# Substitutions in a minibinder against a gluconate 2-dehydrogenase subunit 3 family protein

A cysteine set among tyrosines marks the binding site on this target, a gluconate 2-dehydrogenase subunit 3 family protein from Gemmatimonadota.

Target sequence: MERRELIQWLVATAGLRALDGLAPADLFALGRDIHRDTTSHAAGRTLTAHAEQTVAIAAERIIPATETPGATDAGVSAFIEKMLTDWHTPAERERFLAGLQDLDARCRARASRDFVACSEADQVAVLTALDDAHEEWFDRLKYLTVYGYCTSEVGQRALGLFPLPWRYDGCAPVDAAH

Starting binder: QSEREIINSIFLRLSKFRSFIVKDFVKVFQKIIEVIRKKLSEDPEASYDELYKIALKELNKYQ

The predicted pose of the binder on its target:
Amino acid sequence: MERRELIQWLVATAGLRALDGLAPADLFALGRDIHRDTTSHAAGRTLTAHAEQTVAIAAERIIPATETPGATDAGVSAFIEKMLTDWHTPAERERFLAGLQDLDARCRARASRDFVACSEADQVAVLTALDDAHEEWFDRLKYLTVYGYCTSEVGQRALGLFPLPWRYDGCAPVDAAH
Amino acid sequence: QSEREIINSIFLRLSKFRSFIVKDFVKVFQKIIEVIRKKLSEDPEASYDELYKIALKELNKYQ
């Protein structure tokens, strides 16, 4: 059994916390592999179109574009959907999806609109309230957002950690490094 | 371990234990990189656990 398949099986039976047993380098490599998988055009099966849009906007509020790219440019929403689909138990998935429904309910109570349709100020206010309450599903969203950002090429470049490319072809470093 | 690998592993360890909303996330993590690099310049033999404690101390300023 390949190492990744074993890890995924452990997560599917014991939950996302099974990743706590990985060495940090292995956790990083896994995040890189998950990003690679999102570019294979595999459709996510966990989020409706509305929920996907909700996650994308919420992640962008957690890591917004400033002088550096935000969560959207780092591919965080596709990363989160892949994580929910392949790296969560059904119970963890259900709690996260119920949290997204609660987010919309909170936004409707505050502003008579779903989260996506709220102003940025109202979106930040409702997300801040969830954070202040330590809502478990929102803590999960923040974890997945940070994990996806920090393992993305865009996030690595923004942090000044991405190595210089090798030269002349897509598989080799630039001539200045060997 | 390369400096990049050490920093990345510290970041992922930090992300498991901290939640925070929108402060300039990238600037906070850039500051953490700065303090890690400063420590390594002063003590090139600093252990991973020493670097993690320094990174965690810096992150806690934004909680």

The 63-residue binder met the site with its first two helices and the loop between them. All structures and outcomes here were computed, and binding was never measured. Each design was made from the best one so far, the parent, and compared with it.

1. S15L, in helix 1, left predicted affinity about level, and the parent stayed. Serine had touched the target's Val146. Leucine also reached target Tyr143 and Tyr147, but binder Lys16 came off Tyr143, which may have cancelled the gain.

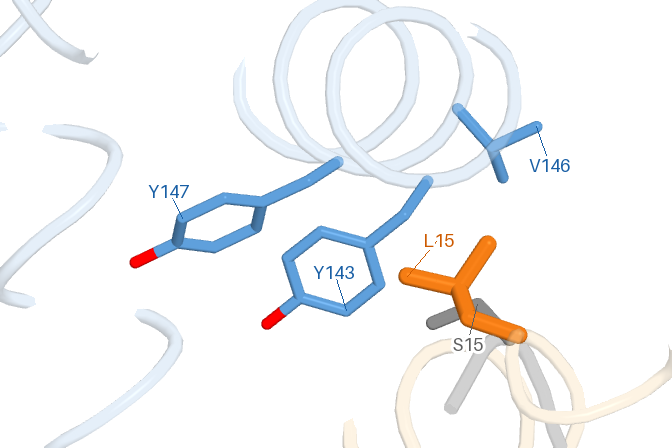
S15L, with the old side chain in gray, the new in orange, and target Tyr143, Val146 and Tyr147 in blue. Each close-up shows one of several predicted models, with close polar atoms joined by dashes; only those that persist from model to model count as bonds in the text.

2. With F11L, also in helix 1, predicted affinity rose, and this design became the parent. Phenylalanine had rested on target Leu159, whereas leucine only grazed Leu159 and Leu161. The contacts do not explain the gain.

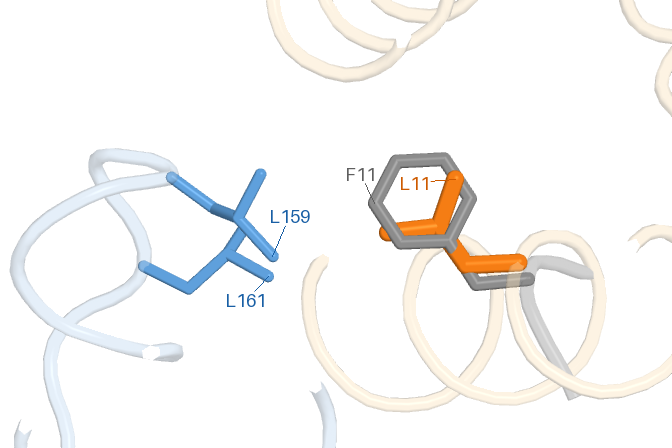
F11L beside target Leu159 and Leu161.

3. R37P, in helix 2, was predicted to weaken binding greatly. Arginine's hydrogen bond to the backbone of target Gly160 disappeared, although binder Phe20 gained contact with target Leu127 and Phe138. Proline lacks an amide hydrogen and probably disturbed the helix as well.

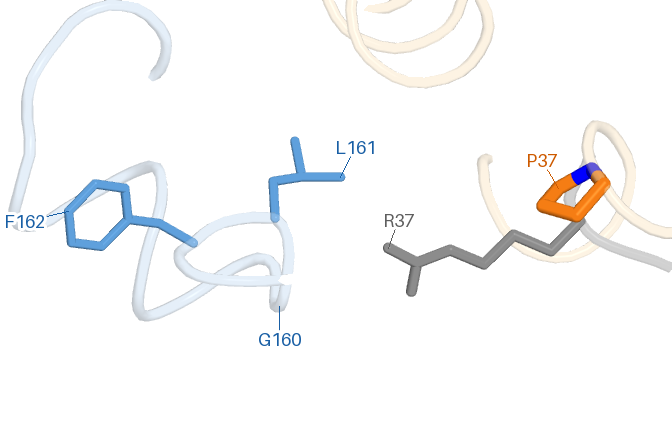
R37P near target Gly160, Leu161 and Phe162.

4. K16L, in helix 1, improved the modelled interface and was carried forward. Leucine gave up lysine's salt bridge to target Asp20 but stayed against Tyr143, whose ring may prefer a nonpolar neighbour. Contacts also changed along the helix: binder Arg4 replaced Leu12 on target Phe28, and binder Glu5 reached target Pro24 and Ala25.

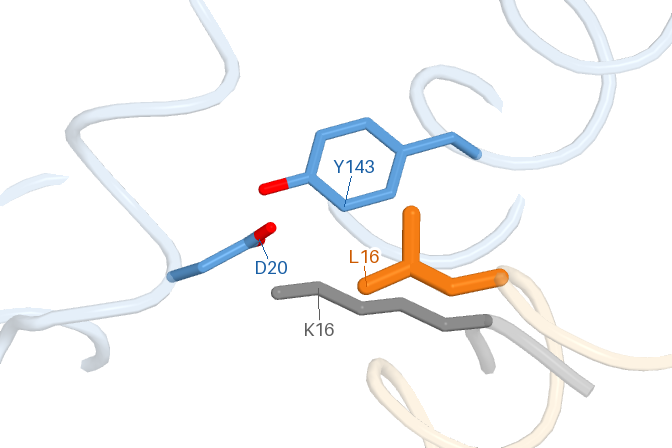
K16L with target Asp20 and Tyr143.

5. E3R/F20W sent predicted affinity sharply down. Position 3, in helix 1, had no lasting contact either way. In the binder's loop, Phe20 had lain against target Ile62 and Lys142, its backbone hydrogen-bonded to Asp131. Tryptophan merely brushed Asp131 and Lys142, suggesting a poor fit, though neither substitution was tested alone.

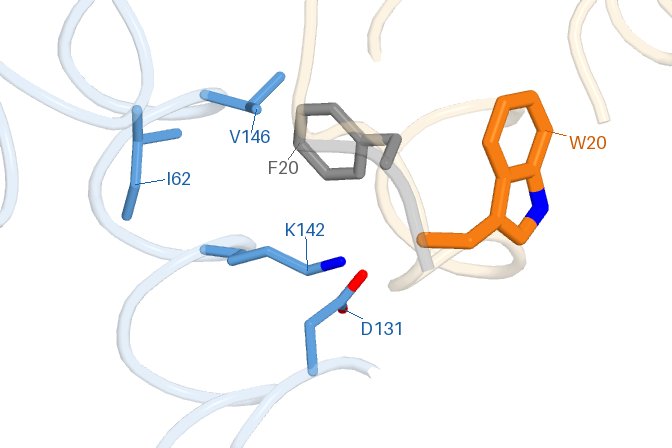
F20W among target Ile62, Asp131, Lys142 and Val146.

6. I21K, in the same loop, lowered predicted affinity. Lysine formed a salt bridge with target Asp132 in place of isoleucine's packing against Leu127 and Phe138. In this parent, the charge pair apparently did not repay the lost nonpolar contact.

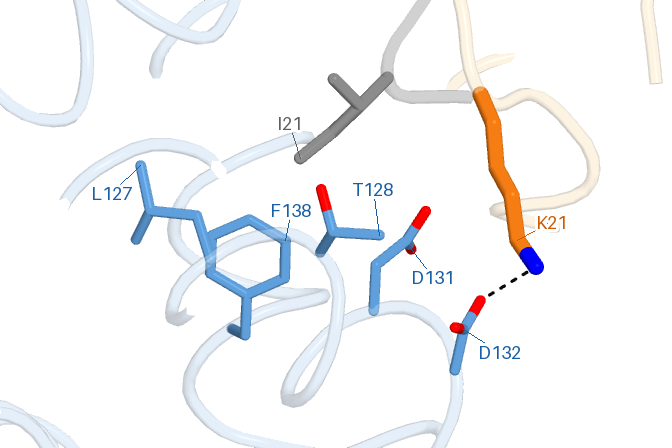
I21K with target Leu127, Asp132 and Phe138.

7. With F20W/I21D, the modelled interface deteriorated severely. This time tryptophan packed broadly, reaching target Ile62, Leu127 and Phe138 and hydrogen-bonding to Asp131, but aspartate kept none of isoleucine's contacts. A carboxylate near target Asp131 and Asp132 may be unfavorable, although its share of the loss is unknown.

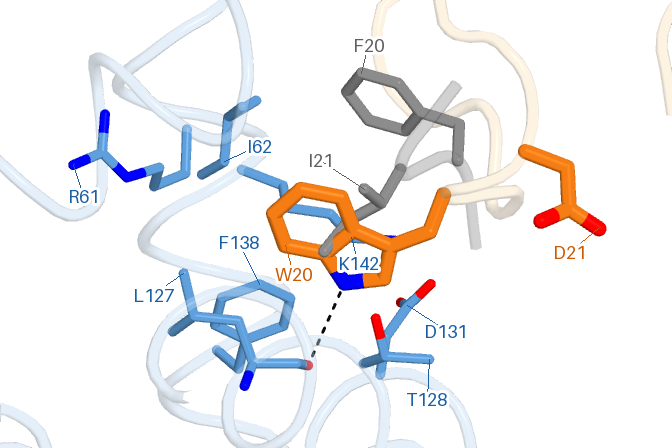
F20W/I21D with target Ile62, Leu127, Asp131 and Phe138.

8. R4T, early in helix 1, decreased predicted affinity. Arginine had stretched across target Phe28, Leu161 and Pro163 and hydrogen-bonded to Gln156. Threonine only skimmed Gln156 and Leu161, and was probably too short to replace those contacts.

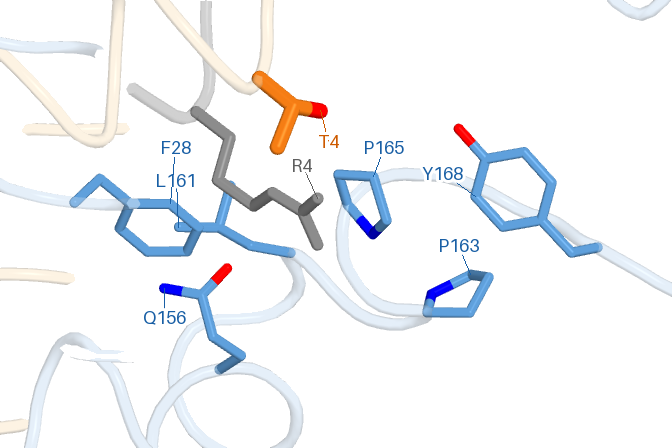
R4T near target Phe28, Gln156, Leu161 and Pro163.

9. F20E caused a steep fall in predicted affinity. Glutamate found no stable partner, so the packing against target Ile62 and Lys142 and the backbone bond to Asp131 were lost. A partly nonpolar patch edged by aspartates would be expected to disfavor a negative charge.

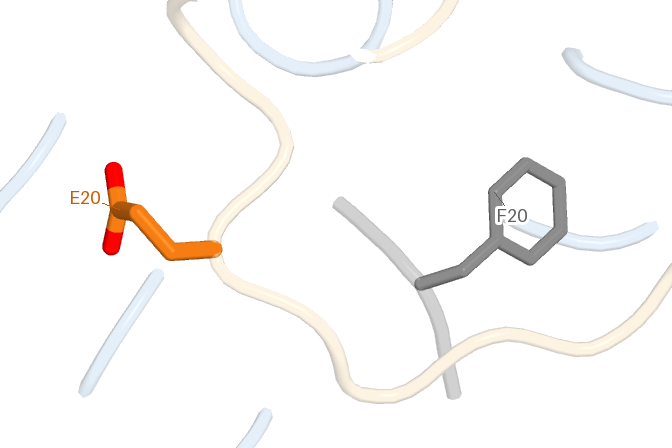
F20E, with the old binder laid onto the new pose and no target residue close enough to draw.

10. K27R/E45D was predicted to weaken binding substantially. In helix 2, arginine failed to keep lysine's salt bridge to target Glu67 despite carrying the same charge, and binder Phe20 lost its hold on target Ile62 and Asp131. Position 45, in a later loop, made no steady contact, but its contribution could not be separated.

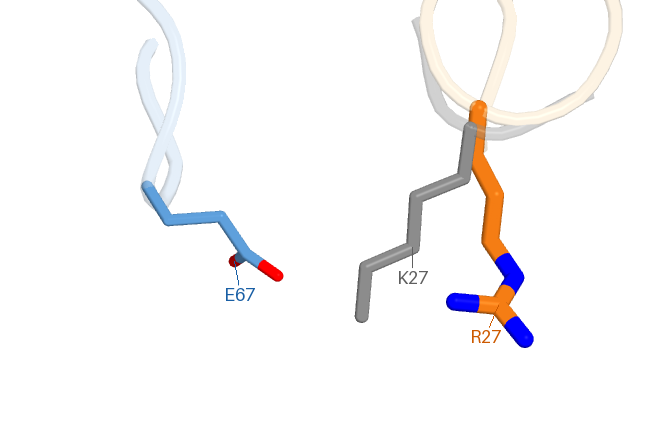
K27R beside target Glu67.

11. With A46L, in that later loop, predicted affinity fell a long way. Neither side chain engaged the target. Helix 1 traded contacts with target Cys150 and Tyr143 for others with Gln156, which hardly explains so large an effect.

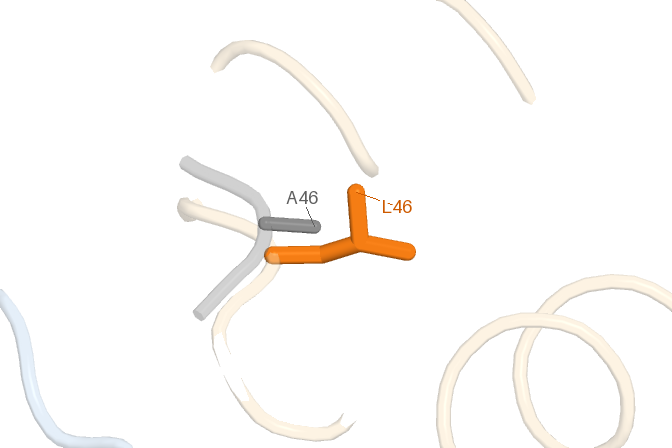
A46L, with no target residue close enough to draw.

12. L11I/F25R made little difference to predicted affinity and was not kept. Leucine had by now settled against target Cys150, which isoleucine only grazed. In helix 2, arginine kept phenylalanine's contact with target Ile63, lost Val146 and hydrogen-bonded to the Ile62 backbone. Gains and losses may have balanced.

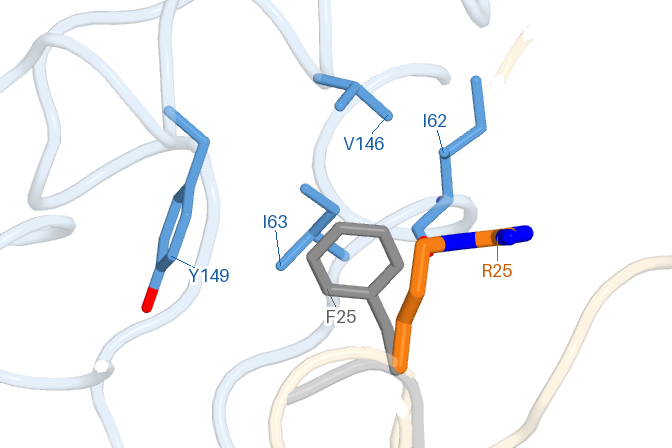
F25R with target Ile62, Ile63, Val146 and Tyr149.

13. I21K/F25L increased predicted affinity, and both substitutions entered the parent. Lysine again exchanged nonpolar packing for a bridge to target Asp132, while leucine kept target Ile63 and released Val146. Binder Phe20 spread onto target Arg61, Val124 and Thr128. Since I21K alone had been unfavorable, F25L made the difference, perhaps by giving the loop room to settle.

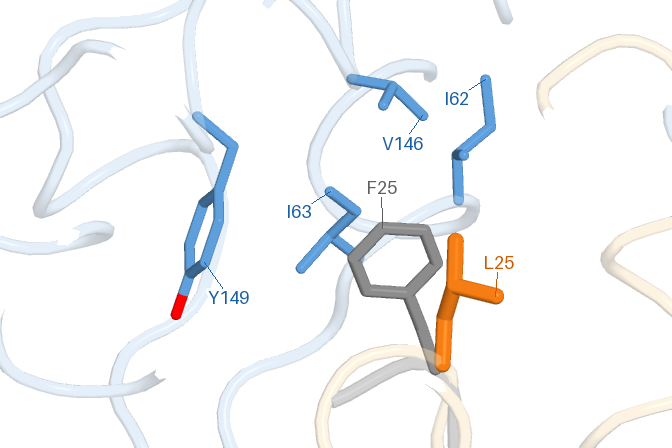
F25L with target Ile62, Ile63, Val146 and Tyr149.

14. E5F/F20Q cut predicted affinity drastically. Glutamate had touched target Pro24, Ala25 and Phe28, and phenylalanine had covered the patch around target Ile62, Leu127 and Phe138. The variant could not be placed reliably, so its contacts are unknown. Losing the ring at position 20 is a plausible cause, though E5F may have contributed.

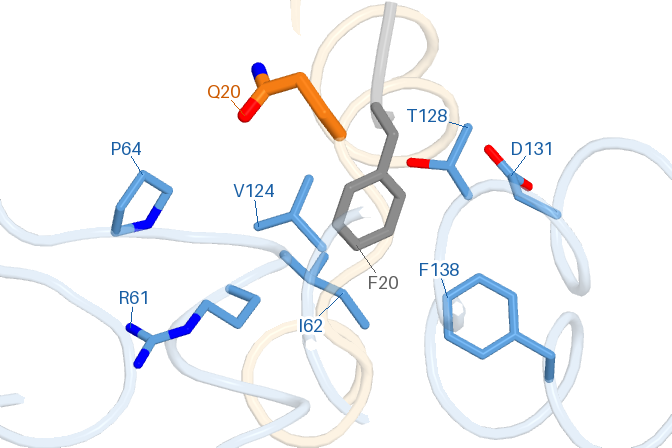
F20Q, with the variant laid onto the earlier design's pose, near target Arg61, Ile62, Asp131 and Phe138.

15. S15A/R18I was predicted to strengthen binding and became the parent. Alanine added target Tyr143 to serine's contact with Val146. In the loop, arginine's salt bridge to target Asp132 gave way to a hydrogen bond from isoleucine's backbone to Lys142. The pose shifted, taking binder Arg4 off target Phe28 and Gln156, and neither substitution can be credited alone.

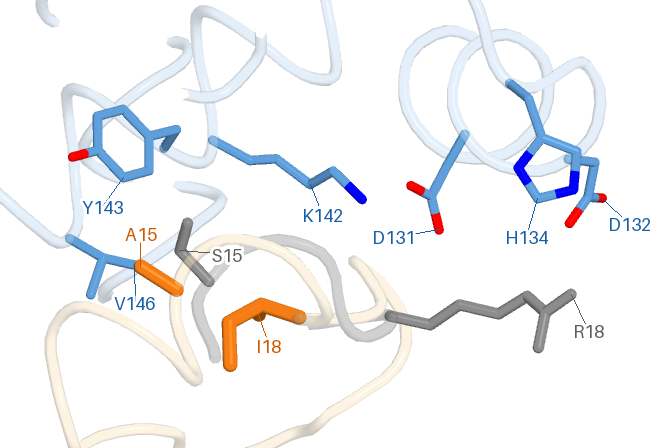
S15A/R18I with target Asp132, Lys142, Tyr143 and Val146.

16. After R4A, predicted affinity was essentially unchanged, and the parent stood. Arginine now touched only target Leu161, while alanine, in another shifted pose, met Leu161, Phe162 and Pro163. There was probably less to lose here than in design 8.

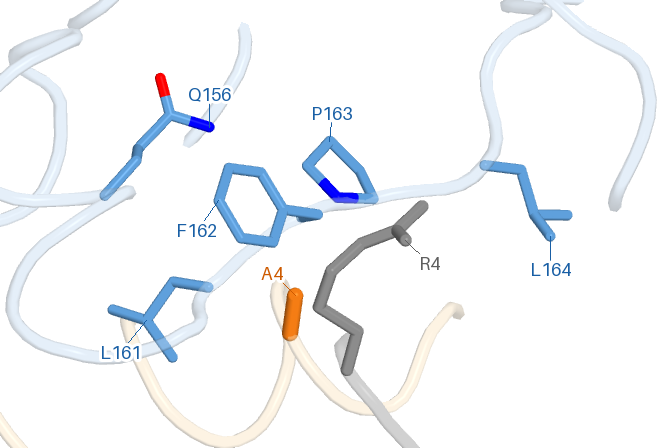
R4A near target Leu161, Phe162 and Pro163.

17. With A15F, predicted affinity decreased. The ring kept alanine's contacts with target Tyr143 and Val146 and added Tyr147 and Cys150. The added contacts do not account for the loss, though such bulk may keep helix 1 from seating well.

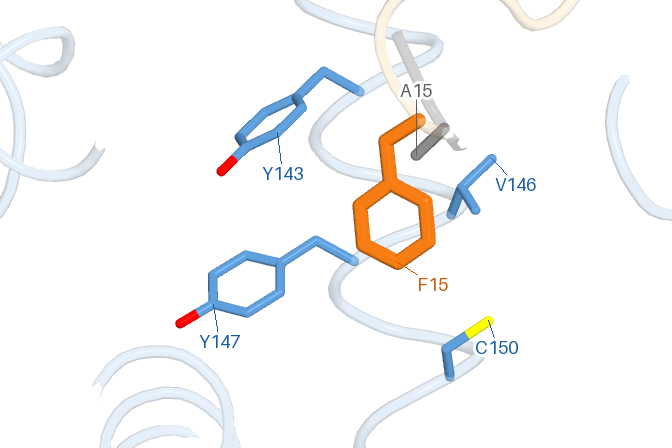
A15F against target Tyr143, Val146, Tyr147 and Cys150.

Design 15 was the best overall, carrying F11L/S15A/K16L/R18I/I21K/F25L. Its interface was modelled with confidence, and its predicted affinity was far above that of the start.

Final binder: QSEREIINSILLRLALFISFKVKDLVKVFQKIIEVIRKKLSEDPEASYDELYKIALKELNKYQ

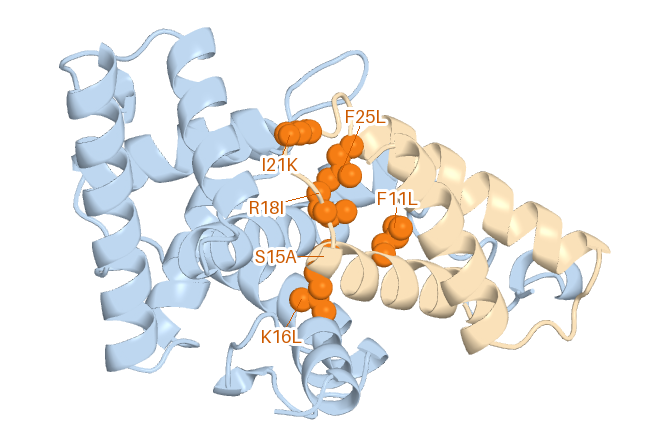
The final complex, with the target in pale blue, the binder in pale orange and the side chains that differ from the start as orange spheres.

The predictions favor a largely nonpolar binder face with moderately sized side chains. In helix 1, that means Leu11 against target Cys150, Leu12 against target Leu27, Phe28 and Tyr147, and Leu16 against target Tyr143, with a small residue sufficient at position 15. In the loop they favor Phe20 on the target patch around Ile62, Leu127 and Phe138, since every design that replaced it fared far worse. Binder Ile18 was favored together with Ala15, and Lys21 only alongside Leu25.

In helix 2, the favored design covers target Leu159 with Phe29 and Ile33. It also keeps polar anchors, from Lys27 to target Glu67 and from Arg37 to the backbone of target Gly160. The predictions argue against acidic residues at binder positions 20 and 21, phenylalanine at 15, proline at 37 and leucine at 46, and against enlarging a side chain merely because it would touch more of the target.